# Mutating a minibinder against a CarD family regulator

The target was a bacterial transcriptional regulator of the CarD family, possibly a single domain of it. Its binding site comprised several strands, along with neighbouring loops and helices.

Target sequence: MVFECGHKVVHKTHGVGEIQGTEILELGGHQQDYYILKIISTGLKVRFPKQSSQQIVRSLVSELEINKIFEIISSPAKSYSMVWNRRKKEFNEKINSGSIFEIAEVYRDLKNKTDGKELSFGEKEMMEKAKARLVSEIAAARSVSDDEISGLIDETKVS

Starting binder, 63 residues: QDFFSDDYPLEFIEQDPNDNGLKRLLAVARRKKDGKTYVFYIVIRDGELVQEDPKIYEIDLDQ

The two are predicted to dock like this:
């Protein structure tokens, strides 16, 4: 993959960022070319190797992928029988997996929960983390505000 | 350690503003084999490492 300055990509663990340029680093006697990525939500500058780009970043979602995200979040929640500590670990792995669809599944499973119980503080925090990733990626792909996408996601109901 | 292989792609997070041509970076490597994250600080000047043999920390991001 080759990215130009100003190109937006999704860092699999940090979220949406914008390519600022490149830099050659000499580390351990080896020269390696790096992208410099500014994470939009945090302002962090992250450097990753050009040759490892597929492992670290992905492209913005397409309209077809956005449609799939909305299909996922409108589907029934998956039922979990395991205790929260194990479920939390699974959800964190999904959020950090680099798959927006797995992030959508975390949001779905917390938002559309059917066991009659209100979300705990930890569950709400996890749901909002997943929501923030969905909002930022869709908003970046459509070049619209986060608030607009947040509203669309909030209005989405189980079908 | 060999953090420059495909099994350990190094990422760097810029920590502080550059005051005098030095950049302090948090180096982050995620090992595919065990899924664990390793971090250490480096200092670079003009793209070259100034500090060697930093202390390496294993971090569990699920905590």
């Amino acid at each position: 993959m080759v990215f130009e300055c100003g190109h937006k990509v999704v860092h699999k663990t940090h979220g949406v960022g914008e390519i600022q340029g490149t830099e050659i680093l000499e580390l351990g006697g080896h020269q390696q070319d790096y992208y410099i990525l500014k994470i939009i939500s945090t302002g962090l500058k992250v450097r990753f190797p050009k040759q490892s780009s597929q492992q670290i970043v992905r492209s913005l979602v397409s309209e077809l992928e956005i449609n799939k995200i909305f299909e996922i979040i409108s589907s029934p929640a998956k039922s979990y029988s395991m205790v929260w500590n194990r479920r939390k670990k699974e959800f964190n792995e999904k959020i950090n997996s680099g798959s927006i669809f797995e992030i959508a599944e975390v949001y779905r499973d917390l938002k559309n929960k059917t066991d009659g119980k209100e979300l705990s503080f930890g569950e709400k925090e996890m749901m909002e983390k997943a929501k923030a990733r969905l909002v930022s990626e869709i908003a970046a792909a459509r070049s619209v505000s986060d608030d607009e996408i947040s509203g669309l996601i909030d209005e989405t109901k189980v079908s | 350690q060999d953090f420059f292989s495909d099994d350990y792609p190094l990422e760097f997070i810029e920590q502080d503003p550059n005051d005098n041509g030095l950049k302090r970076l948090l180096a982050v490597a995620r090992r595919k084999k065990d899924g664990k994250t390793y971090v250490f600080y480096i200092v670079i000047r003009d793209g070259e490492l100034v500090q060697e043999d930093p202390k390496i920390y294993e971090i569990d991001l699920d905590q």

All structures and binding changes were computed predictions, not measurements. Each candidate was made from and compared with the template, the best design up to that point.

## 1. Glu48Lys

Binder Glu48, on the fourth strand, lay near the similarly charged target Glu26. With lysine there, the modelled interaction got stronger, and this candidate became the template. Lys48 rested against target Glu26, and relief of charge repulsion probably explained the gain.

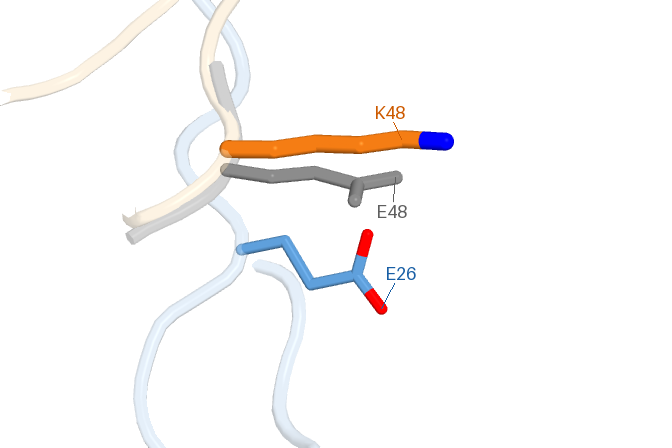
Glu48Lys beside target Glu26, with the old side chain gray, the new one orange and target residues blue. Only one of the repeated predictions is pictured each time, with dashes for its possible hydrogen bonds; some don't hold up in repeat predictions, and the text doesn't count them.

## 2. Glu11Tyr and Glu14Trp

On the binder's first strand, Glu11 hydrogen-bonded to target His11 and touched target Phe48 and Ile56. Binder Glu14 paired backbones with target Lys45 and formed a salt bridge with target Arg47. The predicted interaction became far weaker, and both mutations were dropped. No reliable pose emerged; either bulky ring might have disrupted the strand's fit.

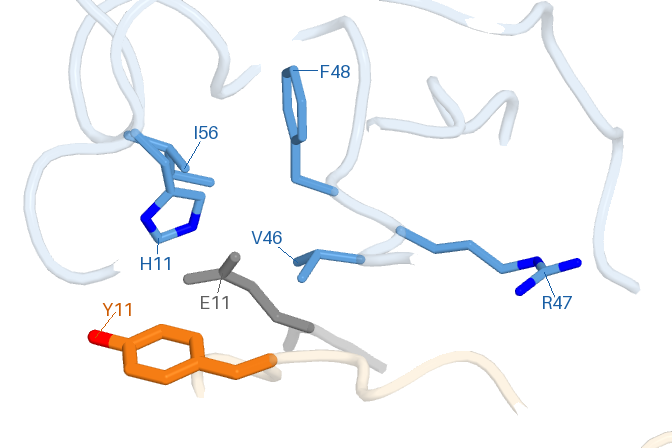
Glu11Tyr overlaid on the template's pose, near target His11, Phe48 and Ile56.

## 3. Glu14Asp and Leu25Pro

Binder Glu14 and second-strand Leu25 both contacted target Arg47. This pair greatly weakened the modelled interaction and was discarded. The binder could not be placed confidently. Proline lacks a backbone amide hydrogen and may have distorted the sheet, while aspartate has a shorter reach than glutamate.

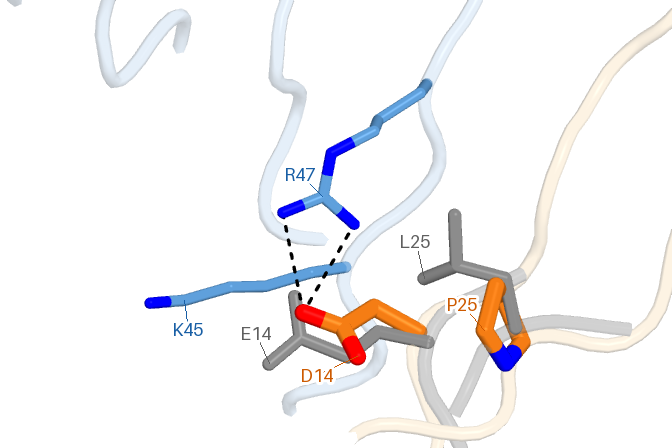
Glu14Asp and Leu25Pro with target Lys45 and Arg47.

## 4. Pro9Ile and Leu25Phe

Binder Pro9, on the first strand, touched target helix residues Ser52 and Ile56, while binder Leu25 lay against target Arg47. The computed interaction grew far stronger, and both mutations entered the template.

Ile9 kept proline's contacts and added target Gln55, and Phe25 stayed against target Arg47. Binder Phe4 also gained target Gly28, and binder Ile44 reached target Leu25. Isoleucine suits strands and aromatic rings can stack on arginine, so either mutation could have contributed.

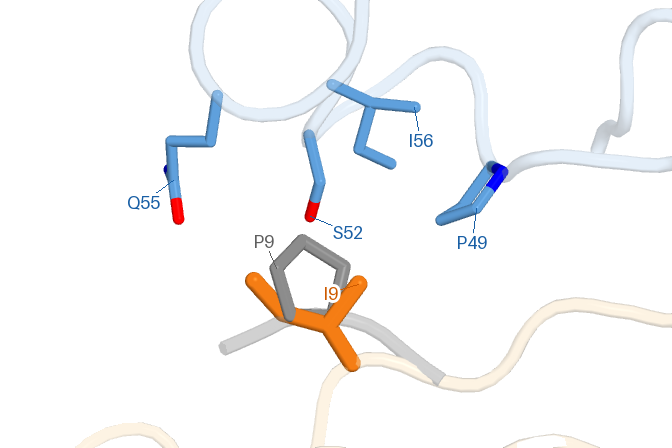
Pro9Ile among target Pro49, Ser52, Gln55 and Ile56.

## 5. Phe12Trp and Gly47Ile

Binder Phe12, on the first strand, nestled among target Leu25, Leu27, Tyr34 and Arg47, pairing backbones with the last. Binder loop residue Gly47 shared a backbone hydrogen bond with target Glu26. Predicted binding fell sharply, so the template stood. With no dependable pose, crowding at either position remained only a possible cause.

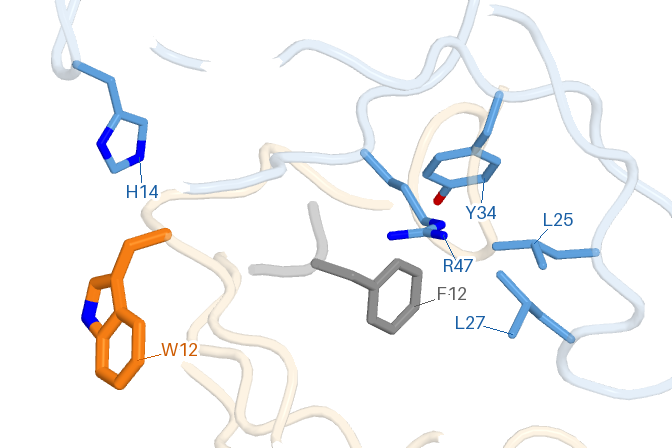
Phe12Trp overlaid on the template's pose, near target Leu25, Leu27, Tyr34 and Arg47.

## 6. Gly47Ile and Lys48Asn

Binder Gly47 and Lys48 both contacted target Glu26. The modelled interaction was much weaker, and neither mutation was kept. No trustworthy pose resulted. Gly47Ile, shared with the previous candidate, was the likelier cause, since glycine permits turns that isoleucine resists, but it was never tested alone.

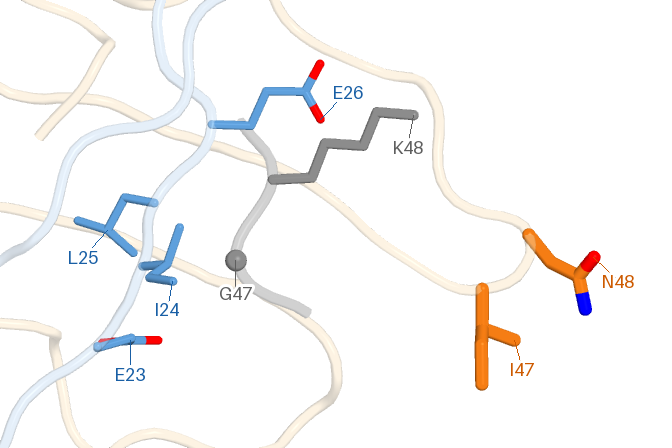
Gly47Ile and Lys48Asn overlaid on the template's pose, beside target Glu23 through Glu26.

## 7. Tyr41Phe

Binder Tyr41, on the third strand, had no consistent target contact. Removing its hydroxyl left predicted binding about the same, and the template was retained. Phe41 likewise stayed clear of the target.

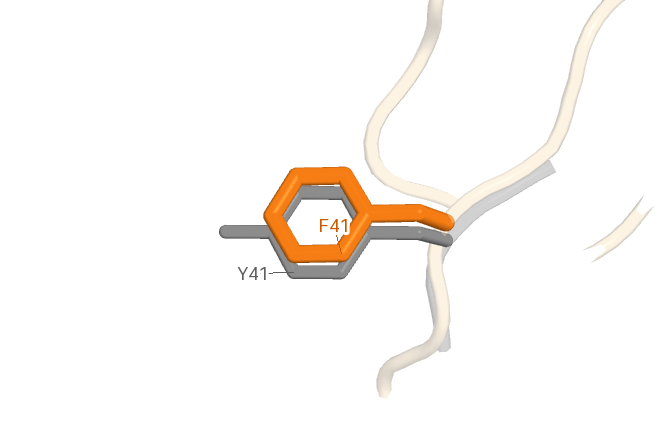
Tyr41Phe, with no target residue close enough to draw.

## 8. Phe4His

Binder loop residue Phe4 leaned on target Leu27 and Gly28. The modelled interaction hardly changed, and histidine was not adopted. His4 touched target His30 instead, while binder Leu49 gained a backbone hydrogen bond with target Glu26, perhaps an even exchange.

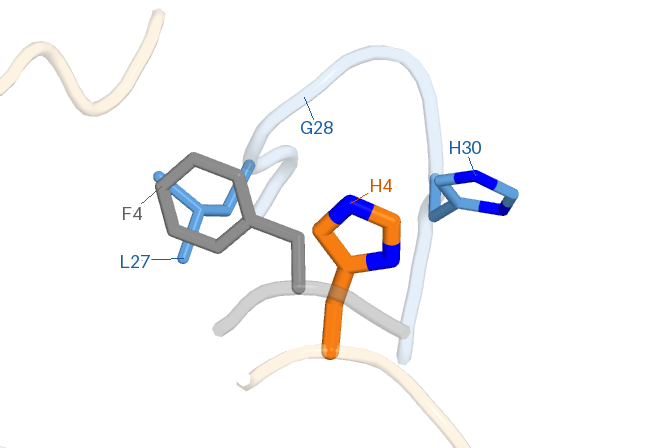
Phe4His with target Leu27, Gly28 and His30.

## 9. Gln63Asn

The binder's terminal Gln63 only grazed target Asn92. Shortening it made little difference to computed binding, leaving the template in place. Asn63 had no persistent contact, suggesting there had been little to lose.

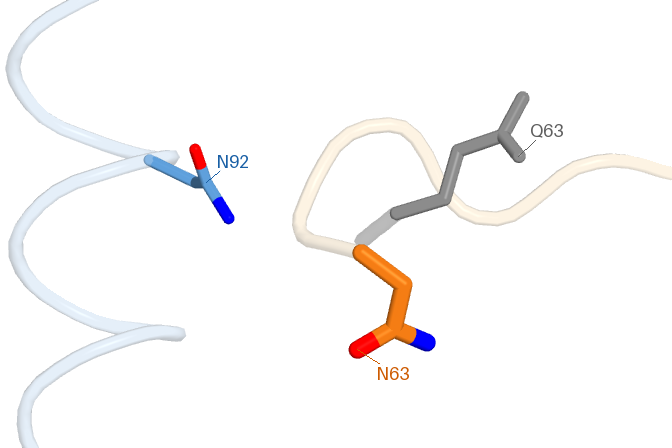
Gln63Asn near target Asn92.

## 10. Phe12Leu

Binder Phe12 held its ring against target Leu25, Leu27, Tyr34 and Arg47. Leucine strengthened the modelled interaction and was carried forward.

Leu12 kept the backbone hydrogen bond with target Arg47 but packed less. New hydrogen bonds joined binder Asp2 to target His30 and binder Leu49 to target Glu26, and binder Ile44 reached target Leu27. Binder Ile9, Leu10 and Glu11 lost their respective interactions with target Ser52, Tyr34 (a hydrogen bond) and Phe48. The smaller side chain may have let the binder settle differently, though these mixed changes did not clearly explain the gain.

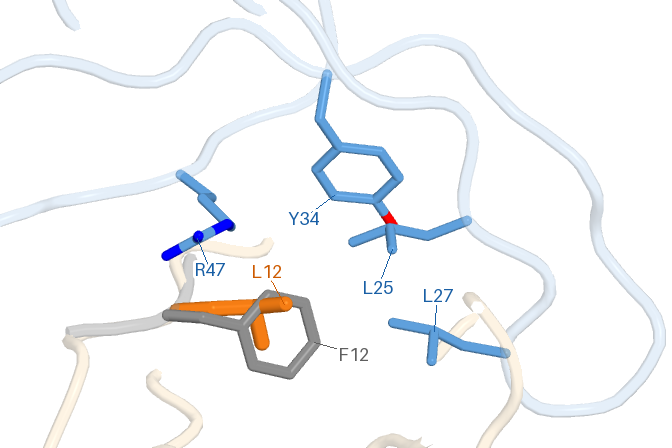
Phe12Leu among target Leu25, Leu27, Tyr34 and Arg47.

## 11. Glu14Ile

Binder Glu14 lay against target Lys45, paired with its backbone and formed a salt bridge with target Arg47. The predicted interaction got weaker, so glutamate stayed. Ile14 merely brushed target Lys45, although binder Ile13 gained contact with target Val46. Losing the backbone bond and packing together with the salt bridge probably accounted for the decline.

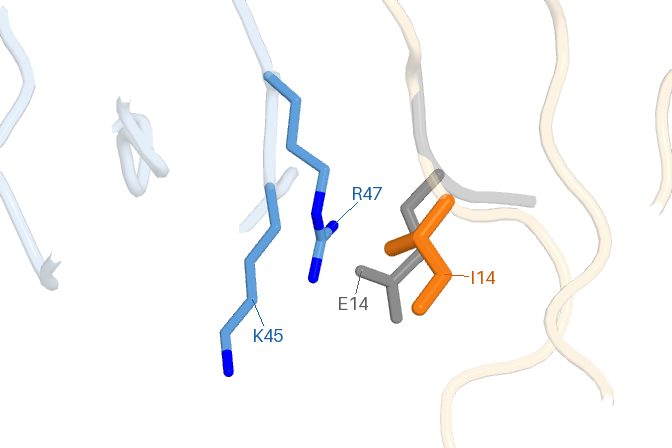
Glu14Ile beside target Lys45 and Arg47.

## 12. Lys48Ala

In this template, binder Lys48 only skimmed target Glu26. Modelled binding held steady with alanine, and the template kept lysine. Ala48 made similarly faint contact, while the backbone of binder Asp62 gained a hydrogen bond to target Asn92. Avoiding a negative charge here apparently mattered more than supplying a positive one.

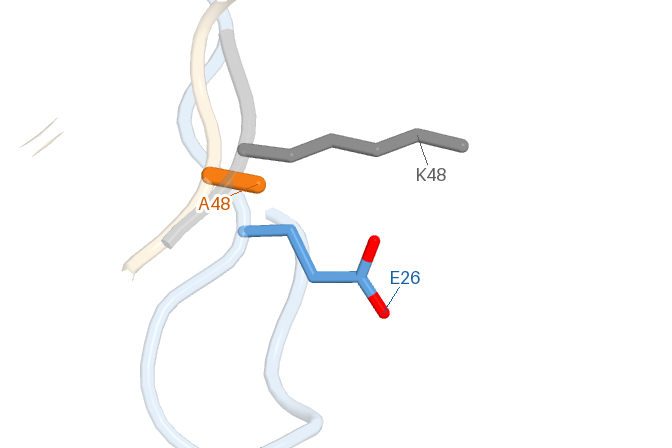
Lys48Ala beside target Glu26.

## 13. Asp62Leu

Asp62, in the binder's tail, touched and hydrogen-bonded to target helix residue Asn96. The computed interaction was essentially unchanged, and the mutation was set aside. Leu62 only grazed target Glu93, so aspartate's contacts seemed to offer little net benefit.

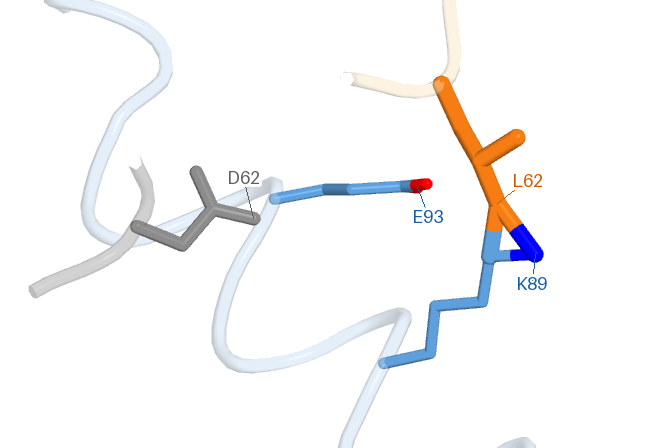
Asp62Leu near target Lys89 and Glu93, with the old binder overlaid on the new pose.

## 14. Phe4Met

Binder Phe4 rested on target Leu27 and Gly28. Methionine gave similar predicted binding and was not retained. Met4 preserved both contacts, although binder Asp2 lost its hydrogen bond to target His30. An aromatic ring appeared unnecessary here.

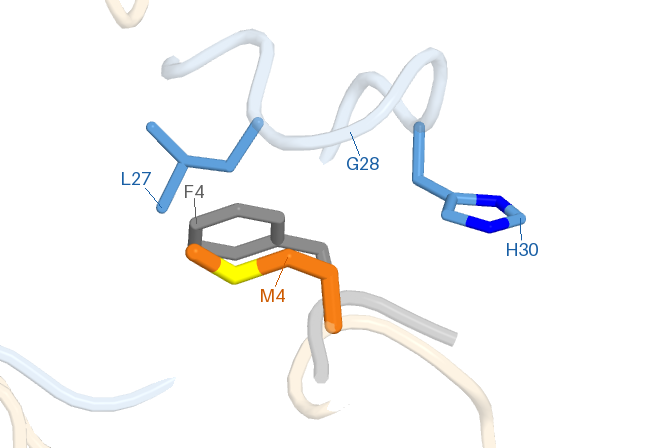
Phe4Met with target Leu27, Gly28 and His30.

## 15. Leu10Met and Glu14Leu

On the binder's first strand, Leu10 touched target Tyr34, and Glu14 engaged target Lys45 and Arg47. The modelled interaction stayed about level, so the template remained.

Met10 lightly brushed target Leu27, Tyr34 and Arg47 through Pro49. Leu14 lost the salt bridge but, unlike isoleucine, kept the backbone bond and packing with target Lys45. Binder Ile9, Glu11 and Lys48 regained packing, while binder Asp2 lost its hydrogen bond. Strand pairing may have mattered more than charge, although compensation by Met10 could not be excluded.

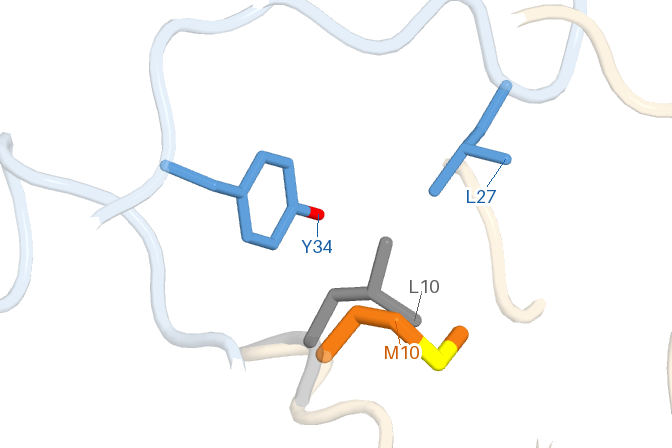
Leu10Met near target Leu27 and Tyr34.

## 16. Asp62Asn

Binder Asp62 contacted target Asn96 through packing and a hydrogen bond. With the amide in its place, the predicted interaction strengthened, giving a new template.

Asn62 kept the hydrogen bond, lay against target Asn92 and Glu93, and bonded through its backbone to target Asn92. Binder Asp60 gained a salt bridge with target Lys89. Removing charge near target Glu93 while retaining side-chain hydrogen bonding, which leucine could not do, probably helped the tail settle.

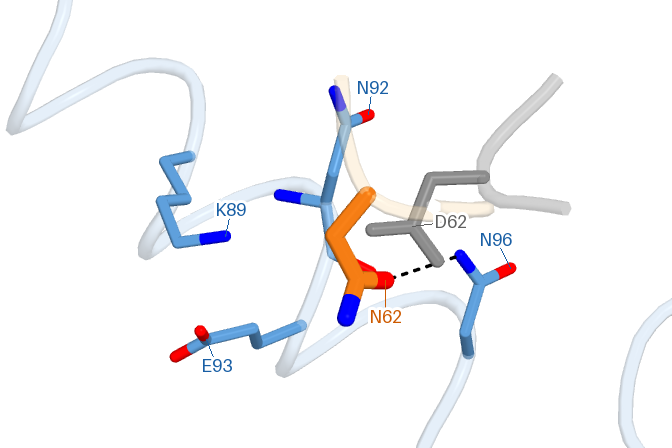
Asp62Asn with target Lys89, Asn92, Glu93 and Asn96.

## 17. Asp6Glu

Binder loop residue Asp6 made glancing contact with target Gln51. Lengthening it had no appreciable effect on modelled binding, and aspartate was kept. Glu6 found no steady partner, consistent with a peripheral position.

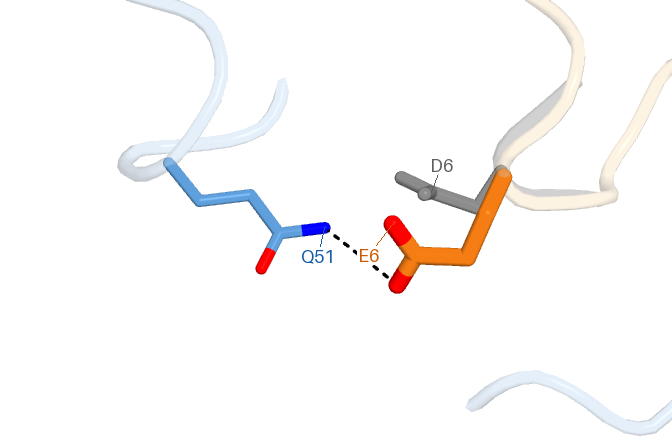
Asp6Glu near target Gln51.

## 18. Glu11Val

Binder Glu11 hydrogen-bonded to target His11 and touched target Ile56. Valine made the computed interaction far weaker and was rejected. No reliable pose was available to explain why, but losing the carboxylate that engaged the histidine was a plausible cause, also consistent with the candidate containing Glu11Tyr.

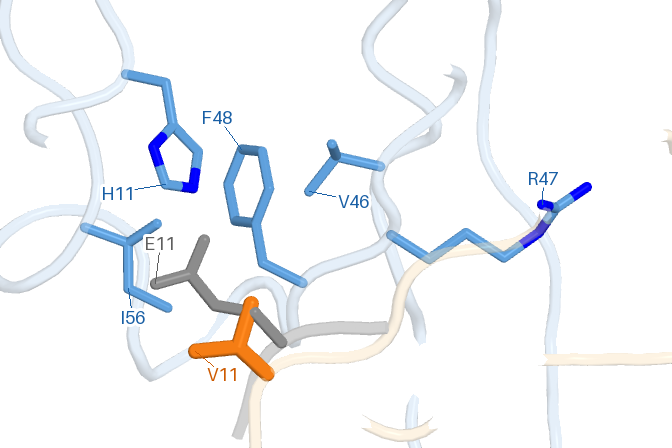
Glu11Val overlaid on the template's pose, near target His11, Phe48 and Ile56.

## The best design and what the target wanted

Candidate 16 was best overall, carrying Pro9Ile, Phe12Leu, Leu25Phe, Glu48Lys and Asp62Asn. Its interface was confidently predicted, and its modelled interaction was far stronger than the starting binder's.

Final sequence: QDFFSDDYILELIEQDPNDNGLKRFLAVARRKKDGKTYVFYIVIRDGKLVQEDPKIYEIDLNQ

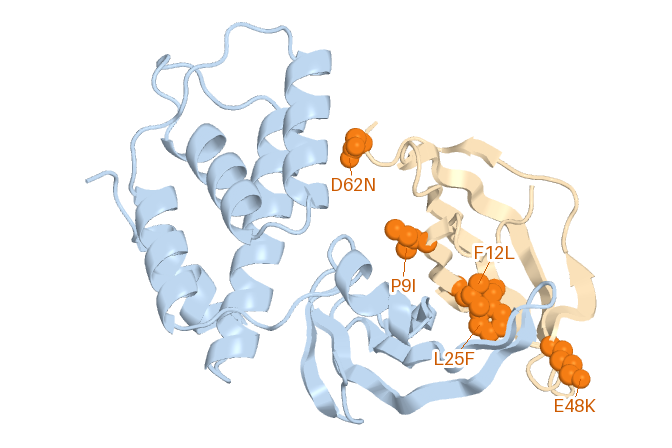
The final complex, with the target pale blue, the binder pale orange and side chains differing from the start as orange spheres.

The predictions favored backbone pairing of binder positions 12 and 14 with target Arg47 and Lys45, and of binder positions 47 and 49 with target Glu26. On the binder, they preferred glutamate at 11 facing target His11, leucine over phenylalanine at 12, and a residue at 14 that preserved the pairing. Isoleucine at 9, against the target helix, and phenylalanine at 25, against target Arg47, were favored as a pair. Binder position 48 did better without a negative charge, and 62 with a neutral amide, while 4, 6, 41 and 63 tolerated the mutations tried.

The predictions argued against valine at binder position 11 and isoleucine at 14. On the less certain evidence of paired mutations, they also discouraged replacing binder Gly47, putting proline at 25, or adding larger aromatic rings at 11, 12 or 14.